The target was a DUF6957 domain-containing protein. Its binding site was formed mainly by two helical stretches, with contributions from nearby loops and a strand.

Target sequence: MSDIHEQVAELFRLDGARIPGFNGDEAKAEAEAILSCRGRRYCVVRDWIIVDVDVPADYRVALTEEGLEPFVLYAEDRVLHSGGTWRKRGYVRTTFSTSKPEPHVFRTRDMTFVLMGQGCRKTASLEVVMAIANRRLV

The binder was a 115-residue nanobody (VHH), which started as: QLQLVESGGGLVQAGGSMRLSCAASRNVIFYSIGWHRQAPGKQRELVAKINVVGTNYADSVKGRFTISRDNTKNTVYLQMNSLKVEDTAVYYCAARDLMEGKSYWGQGTQVTVSS

Predicted complex (target, then binder):
């Protein structure tokens, strides 16, 4: 039986089958981000995980009414942020996306992410995602 | 920004019932929302909360109070039955955004249980 702490730890492991993201260097990734962000803010990340969030049906309907989709992005390595320098480092934990996942792009209401290199795609319950967002277990 | 409007408080005899309402300006399913209460000289305590995962009640109110949610009216209800003098307090509606962590509070409504 997995408790919530174990589920969070499992989610953040970069294990299992990897999937491709953006194939190119940082300069090419930034060019892609500029083209994709439609004038909004952008970010380039490595070591990323797209999480399919398992939400109840009524929650899903509410997300759709807000223009949101049940996906979040976690990344250990923020390579570049449009409001900062090339070397600004940090991790990323997003809110819900505004679109279904694209091959190397993840979109939230205020940010477009280009996903460099390989990453993972995983499923987690809404409870796990809420615990991470509220810092109860991480 | 989330706005919370409380209603339903007042004076009631012990053993009676009362329903509190908390109307929200956005869909309540995104929040952990419910009531805290503060009796004179005591610390504010959680009474009941509801979120998309479930409900949570203080031990002192289990079996007597029921929290429920109506997403179509963006409203959360607290049905209070078998009221006791010890339930006398100011009841505050509170909501916490489950993804962003920001909290919002109502102004409070007085519930007075007379013996």
């Amino acid at each position: 039986m997995s408790d919530i702490h174990e589920q969070v730890a499992e989610l953040f492991r970069l294990d299992g089958a990897r999937i491709p993201g953006f194939n190119g260097d940082e300069a090419k990734a930034e060019a892609e981000a500029i083209l994709s962000c439609r004038g909004r803010r952008y970010c380039v990340v490595r070591d990323w995980i797209i999480v399919d969030v398992d939400v109840p049906a009524d929650y899903r309907v509410a997300l759709t009414e807000e223009g949101l989709e049940p996906f979040v992005l976690y990344a250990e390595d923020r390579v570049l942020h449009s409001g900062g320098t090339w070397r600004k480092r940090g991790y990323v934990r997003t809110t819900f996306s505004t679109s279904k996942p694209e091959p190397h792009v993840f979109r939230t209401r205020d940010m477009t992410f280009v996903l460099m290199g390989q990453g993972c795609r995983k499923t987690a319950s809404l409870e796990v995602v809420m615990a991470i967002a509220n810092r109860r277990l991480v | 920004q989330l706005q919370l409007v409380e209603s339903g408080g007042g004076l009631v005899q012990a053993g009676g019932s009362m329903r509190l309402s908390c109307a929200a300006s956005r869909n309540v399913i995104f929040y952990s929302i419910g009531w805290h209460r503060q009796a004179p000289g005591k610390q504010r305590e959680l009474v009941a909360k509801i979120n998309v995962v479930g409900t949570n009640y203080a031990d002192s109110v289990k079996g007597r109070f029921t929290i429920s949610r109506d997403n179509t009216k963006n409203t959360v209800y607290l049905q209070m039955n078998s009221l006791k003098v010890e339930d006398t307090a100011v009841y505050y509606c509170a909501a916490r955004d489950l993804m962003e962590g920001k909290s919002y509070w109502g102004q409070g409504t007085q519930v007075t249980v007379s013996s």

Residues are numbered sequentially along each chain, without an antibody numbering scheme. All structures and outcomes described here were computed, and none was measured in an experiment.

At the start, the binder's CDR1 loop lay against the target helix bearing Asp58, Tyr59, Ala62, Leu63 and Glu66. CDR2 reached from Tyr59 to Leu126, Glu127 and Met130 on the second helix, while CDR3 met Val129, Met130 and the loop residues Thr95 and Phe96. Each variant was made from, and compared with, the best design so far, called the working design.

## Variant 1: Arg26His

Arg26His, in CDR1, left the modelled interaction about the same. Arginine had formed a salt bridge with target Glu66 but also sat near the like-charged target Arg109. Histidine made no lasting contact, so losing an attraction and a repulsion together may have evened out. Arg26 stayed.

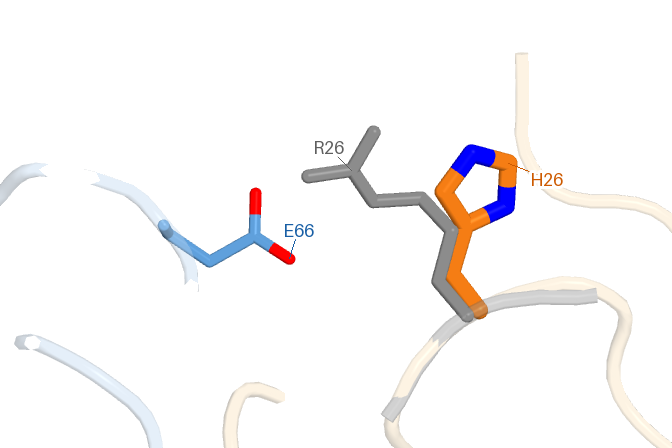
Arg26His beside target Glu66, with the old side chain in gray, the new one in orange and target residues in blue. Here and below, any dashes link polar atoms that lie close in one sampled model; the text counts only contacts that most of the models share.

## Variant 2: Met99Phe

The CDR3 mutation Met99Phe was predicted to be harmless, without being an improvement. Phenylalanine kept methionine's contacts with target Thr95, Phe96 and Val129, adding Ala133 and a backbone hydrogen bond to Arg136. This patch apparently had room for a ring but did not reward it, and methionine remained.

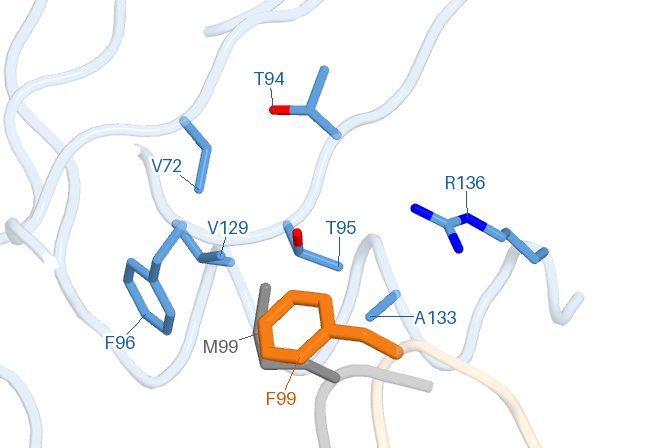
Met99Phe among target Thr95, Phe96, Val129, Ala133 and Arg136.

## Variant 3: Ile29Val + Phe30Leu + Arg96Lys

Ile29Val + Phe30Leu + Arg96Lys was expected to leave affinity much as it was. In CDR1, Val29 added target Ala62 to its neighbors, and Leu30 touched the same residues as phenylalanine. Lys96 in CDR3 only grazed target Asn134, while binder Val52 lost target Met130. The set was not kept, though a neutral total could have hidden opposing effects.

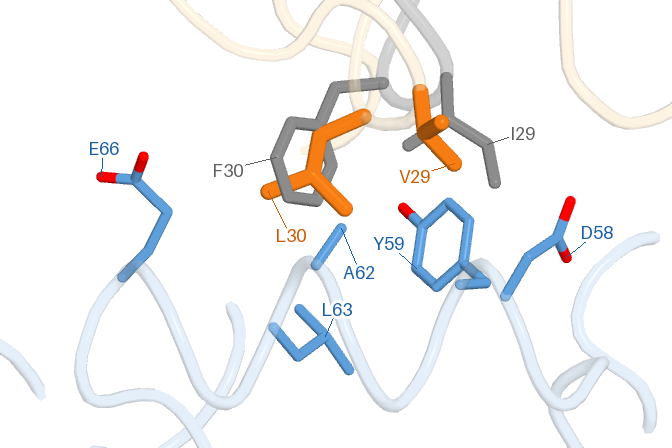
Phe30Leu and Ile29Val against target Asp58, Tyr59, Ala62, Leu63 and Glu66.

## Variant 4: Arg96Tyr + Leu98Val + Gly101Tyr

Changing CDR3 with Arg96Tyr + Leu98Val + Gly101Tyr made little difference to predicted affinity. Val98 kept target Met130 and added Ala133 and Asn134, Tyr96 brushed Asn134, and Tyr101 reached Arg136. Target Met130 also exchanged binder Val52 for Met99 as a partner. The wider contact brought no evident benefit, and the working design stood.

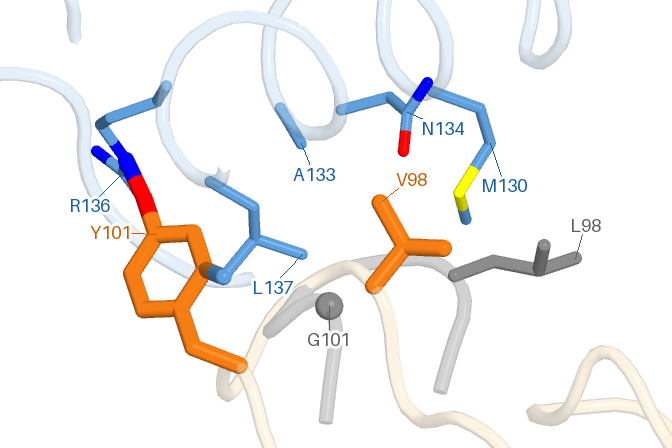
Leu98Val and Gly101Tyr near target Met130, Ala133, Asn134 and Arg136.

## Variant 5: Phe30Leu

With Phe30Leu alone, the modelled interaction got stronger, and this became the working design. Leucine still rested on target Tyr59, Ala62 and Leu63, although it no longer reached Glu66. A smaller aliphatic side chain probably fitted this hydrophobic helix face better than a rigid ring. Its companions in variant 3 had apparently masked the benefit.

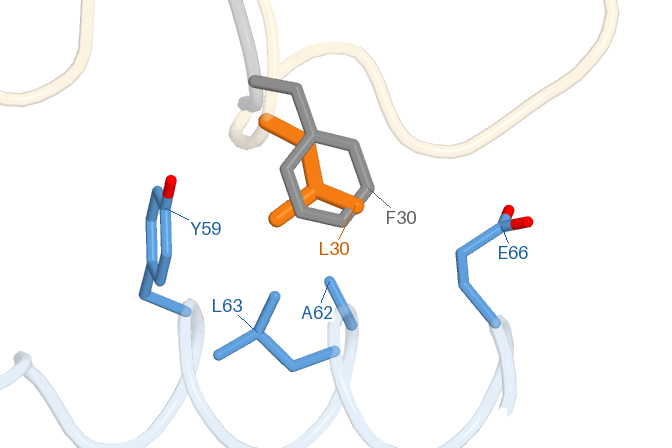
Phe30Leu facing target Tyr59, Ala62, Leu63 and Glu66.

## Variant 6: Ile29His

Ile29His was predicted to be harmful and was dropped. Like isoleucine, histidine lay against target Asp58 and Tyr59, and it added a hydrogen bond to Asp58. Binder Met99 also gained a backbone hydrogen bond to target Arg136. A polar ring must shed water to enter an interface, and the new bonds may not have repaid that cost.

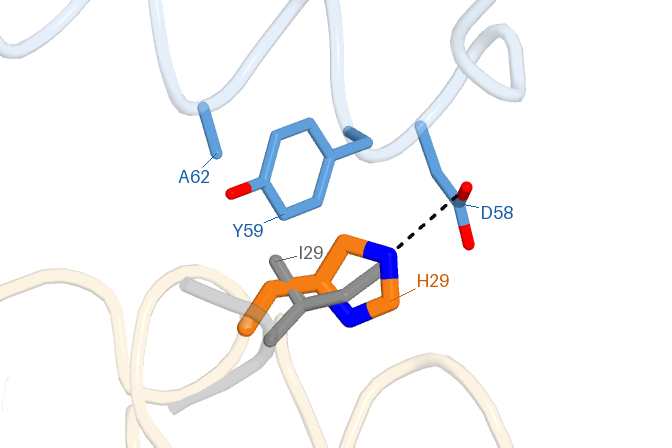
Ile29His with target Asp58, Tyr59 and Ala62.

## Variant 7: Leu30Trp

Leu30Trp was expected to reduce affinity sharply. Leucine had nestled against target Tyr59, Ala62 and Leu63, but with tryptophan the binder could not be placed reliably, so there were no new contacts to interpret. The indole was plausibly too bulky, in line with the preference for leucine over phenylalanine. Leu30 was retained.

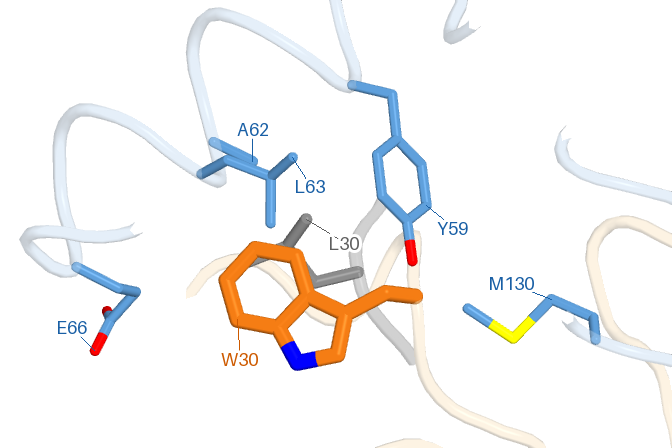
Leu30Trp shown with target Tyr59, Ala62, Leu63, Glu66 and Met130.

## Variant 8: Ile29Val

The modelled interaction got weaker with Ile29Val on its own, so isoleucine stayed. Valine kept target Asp58 and Tyr59 and added Ala62, while binder Val53 lost target Glu127. The local contacts did not explain the decline, although the shorter side chain may have buried less nonpolar surface. Such a penalty could have offset Phe30Leu in variant 3.

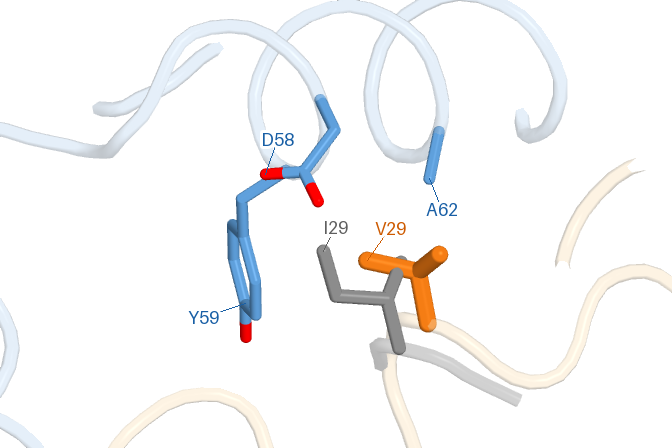
Ile29Val beside target Asp58, Tyr59 and Ala62.

## Variant 9: Ile29Leu + Val53Phe + Met99Ile

Ile29Leu + Val53Phe + Met99Ile, one mutation in each CDR, was expected to enhance affinity, and all three entered the working design. Where Val53 had met only target Glu127 at the start, Phe53 spread across Leu126, Glu127 and Met130, a plausible bed for an aromatic ring. Leu29 added target Ala62, while Ile99 kept Phe96 and Val129 but gave up Thr95.

Elsewhere, binder Asn27 gained a backbone hydrogen bond to target Glu66, and binder Leu98 reached target Tyr59. Binder Val52 lost target Leu126, and binder Glu100 lost a salt bridge with target Arg109. No single mutation could be credited.

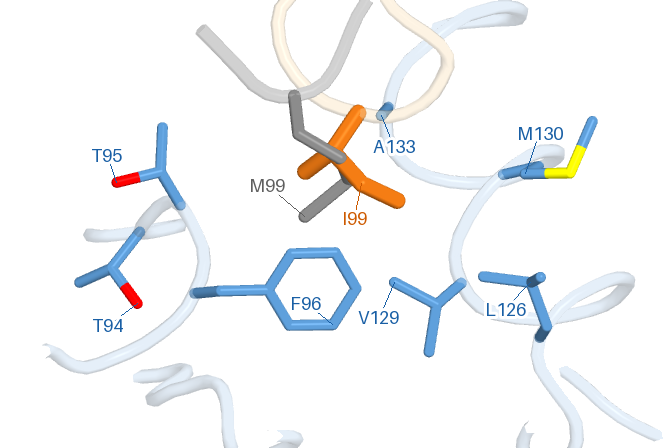
Met99Ile among target Thr95, Phe96, Val129 and Met130.

## Variant 10: Val52Trp + Ile99Tyr + Gly101Tyr

Under Val52Trp + Ile99Tyr + Gly101Tyr, the modelled interaction got much weaker, and the set was discarded. Trp52 in CDR2 kept target Tyr59 but traded Pro56 for Leu126 and Met130. Tyr99 left target Phe96 and Val129 for Thr94, Thr95 and Ala133, hydrogen bonding to the Thr94 backbone. Tyr101 took over from binder Glu100 at target Thr95. Crowding by three large rings, or the loss of hydrophobic packing at position 99, might have been responsible.

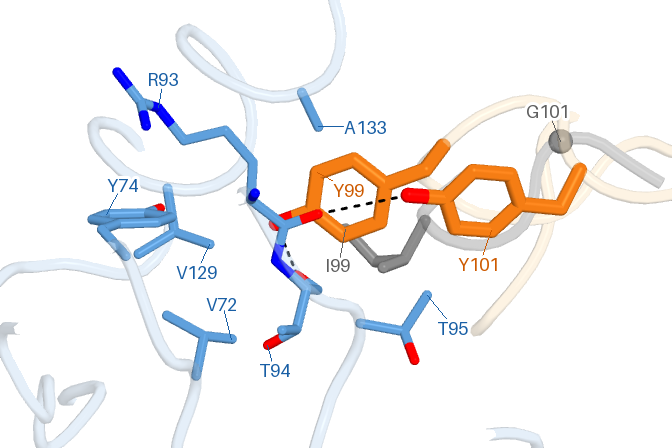
Ile99Tyr and Gly101Tyr near target Thr94, Thr95, Val129 and Ala133, with the old binder laid onto the new pose.

## Variant 11: Leu29His

Leu29His was expected to reduce affinity, and leucine was kept. Histidine again hydrogen bonded to target Asp58 and touched Tyr59, but it lacked leucine's contact with Ala62. Having now fallen short of both isoleucine and leucine, it suggested that nonpolar packing mattered more here than a polar partner for Asp58.

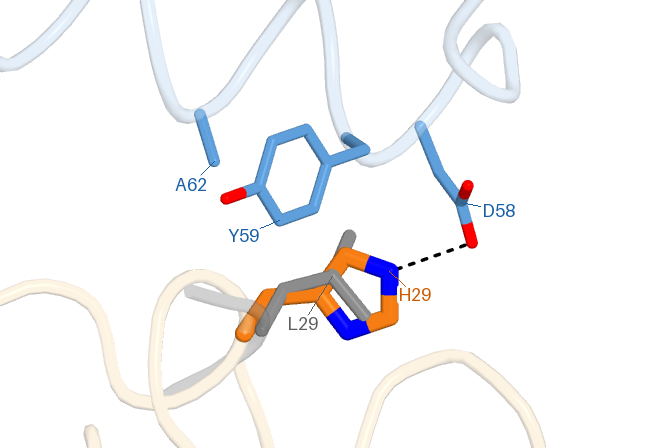
Leu29His against target Asp58, Tyr59 and Ala62.

## Variant 12: Leu30Ile + Val52Tyr + Phe53Ser

The combination Leu30Ile + Val52Tyr + Phe53Ser was predicted to be harmful and was not carried forward. Ile30 kept leucine's partners, and Tyr52 added target Leu126 and a hydrogen bond to Asp58. Ser53, however, scarcely reached target Met130, giving up the ring's coverage of the second helix. The binder also shifted, with its Tyr31 gaining a hydrogen bond to target Glu66 and its Ile99 losing target Phe96. Removing Phe53 was a plausible cause, but it was not tested alone.

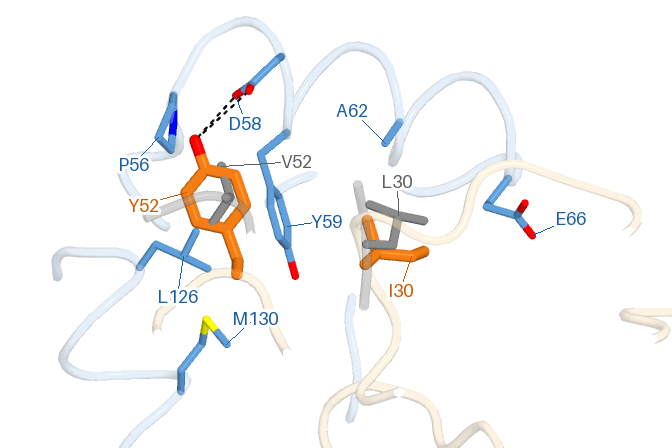
Leu30Ile and Val52Tyr with target Pro56, Asp58, Tyr59, Ala62, Glu66 and Leu126.

## Variant 13: Val52Asp

Val52Asp made the modelled interaction far weaker. Valine had sat against target Pro56 and Tyr59, whereas aspartate only skimmed Tyr59 and Leu126, and binder Ile99 lost target Val129. A carboxylate was probably costly in these nonpolar surroundings, and nearby target Asp58 may have repelled it. Val52 remained.

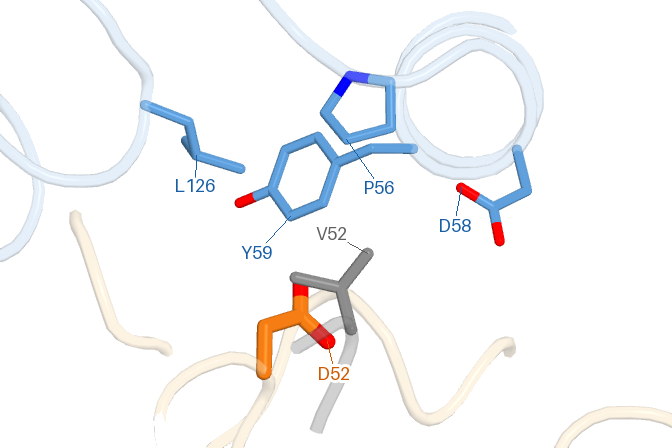
Val52Asp near target Pro56, Asp58, Tyr59 and Leu126.

## Variant 14: Leu98Asn

In CDR3, Leu98Asn was predicted to be harmless but offered no gain, so it was not adopted. Asparagine stayed against target Met130 and replaced leucine's packing on Tyr59 with a hydrogen bond. The exchange may have been roughly even, letting this position accept a neutral polar side chain.

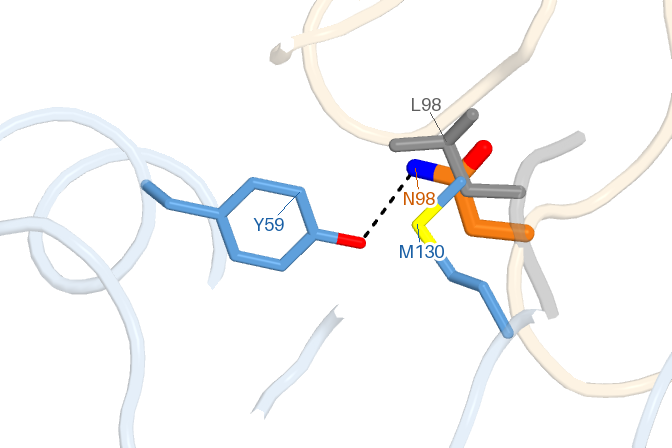
Leu98Asn with target Tyr59 and Met130.

## Variant 15: Ile99Met

Ile99Met, which restored the starting residue, was predicted to be helpful and joined the working design. Methionine kept target Phe96 and Val129 and added Thr95 and Met130. Its flexible, unbranched chain probably followed the surface between loop and helix better than isoleucine could. Binder Val52 swapped target Pro56 for Leu126, while binder Leu29 lost target Ala62 and binder Asn27 lost its bond to target Glu66. In hindsight, the gain in variant 9 likely came from Ile29Leu, Val53Phe or both.

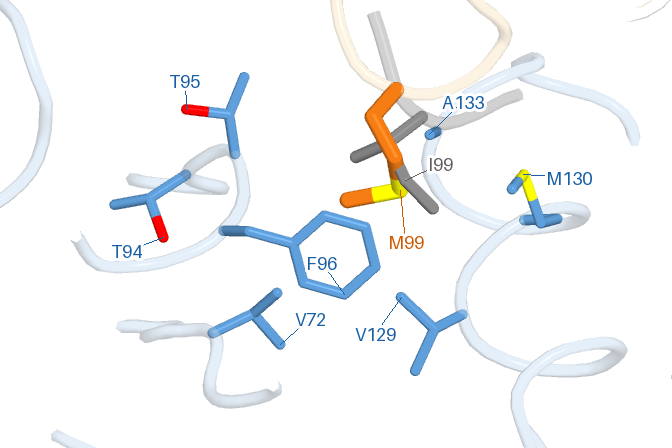
Ile99Met among target Thr95, Phe96, Val129 and Met130.

## Variant 16: Asn56Asp

No real change in affinity was expected from Asn56Asp in CDR2. Neither side chain made a stable contact with the target, which presumably explained why the added charge mattered so little compared with aspartate at position 52. Asparagine stayed.

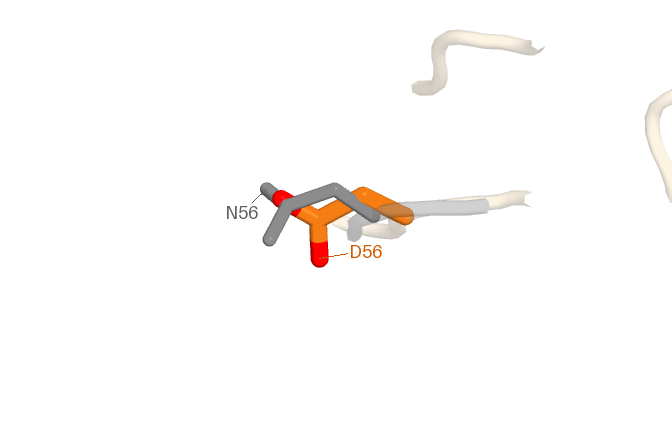
Asn56Asp, with no target residue close enough to be drawn.

## Variant 17: Leu98Phe

Leu98Phe left the modelled interaction essentially level and was not kept. Phenylalanine held leucine's contact with target Met130 and extended to Asn134. Every residue tried at this position had touched Met130, suggesting a contact with few demands on size or shape.

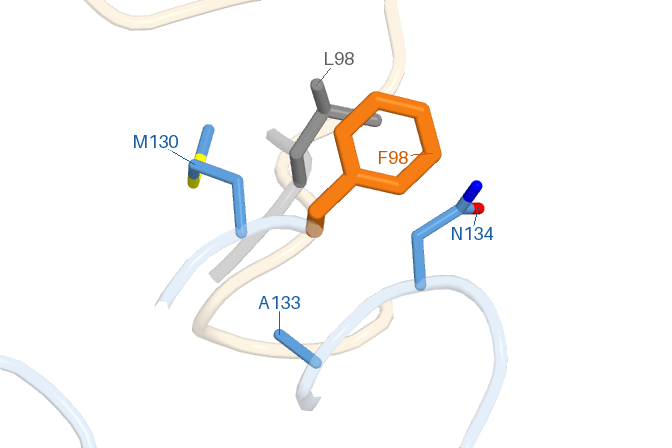
Leu98Phe beside target Met130, Ala133 and Asn134.

## The resulting design

The best design overall was variant 15: QLQLVESGGGLVQAGGSMRLSCAASRNVLLYSIGWHRQAPGKQRELVAKINVFGTNYADSVKGRFTISRDNTKNTVYLQMNSLKVEDTAVYYCAARDLMEGKSYWGQGTQVTVSS

It differed from the start by Ile29Leu + Phe30Leu + Val53Phe. Its modelled interaction was much stronger than that of the starting nanobody, and its interface was predicted with confidence.

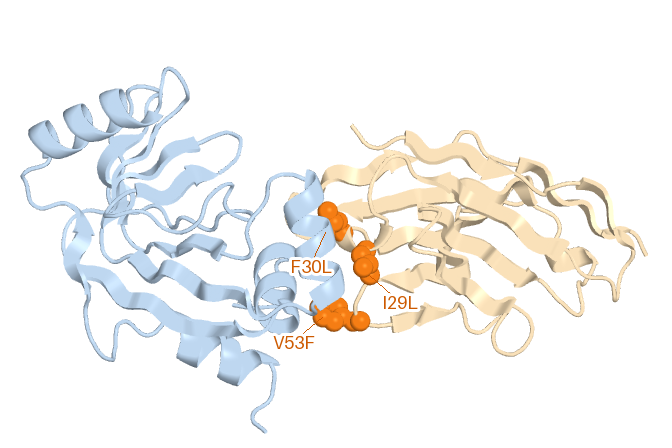
The whole final complex, with the target in pale blue, the binder in pale orange and the side chains that differ from the start as orange spheres.

## What the target wanted from a binder

The predictions favored well-fitted nonpolar side chains on both target helices. Around target Tyr59, that meant leucine at binder position 30 and leucine or isoleucine at 29. Binder Val52 bridged target Tyr59 and Leu126, and binder Phe53 covered the second helix, although its contribution was never separated from that of Leu29. At binder position 99, facing target Phe96 and Val129, methionine was preferred to isoleucine, and phenylalanine was tolerated. Binder positions 26, 56 and 98 were forgiving of the mutations tried.

The predictions disfavored tryptophan at binder position 30 and aspartate at 52 most clearly among single mutations, followed by histidine or valine at 29. Placing large aromatics at 52, 99 and 101 together was also strongly disfavored. Extra hydrogen bonds or wider contact did not reliably improve predicted affinity, which appeared to depend more on matching each hydrophobic side chain to the space available.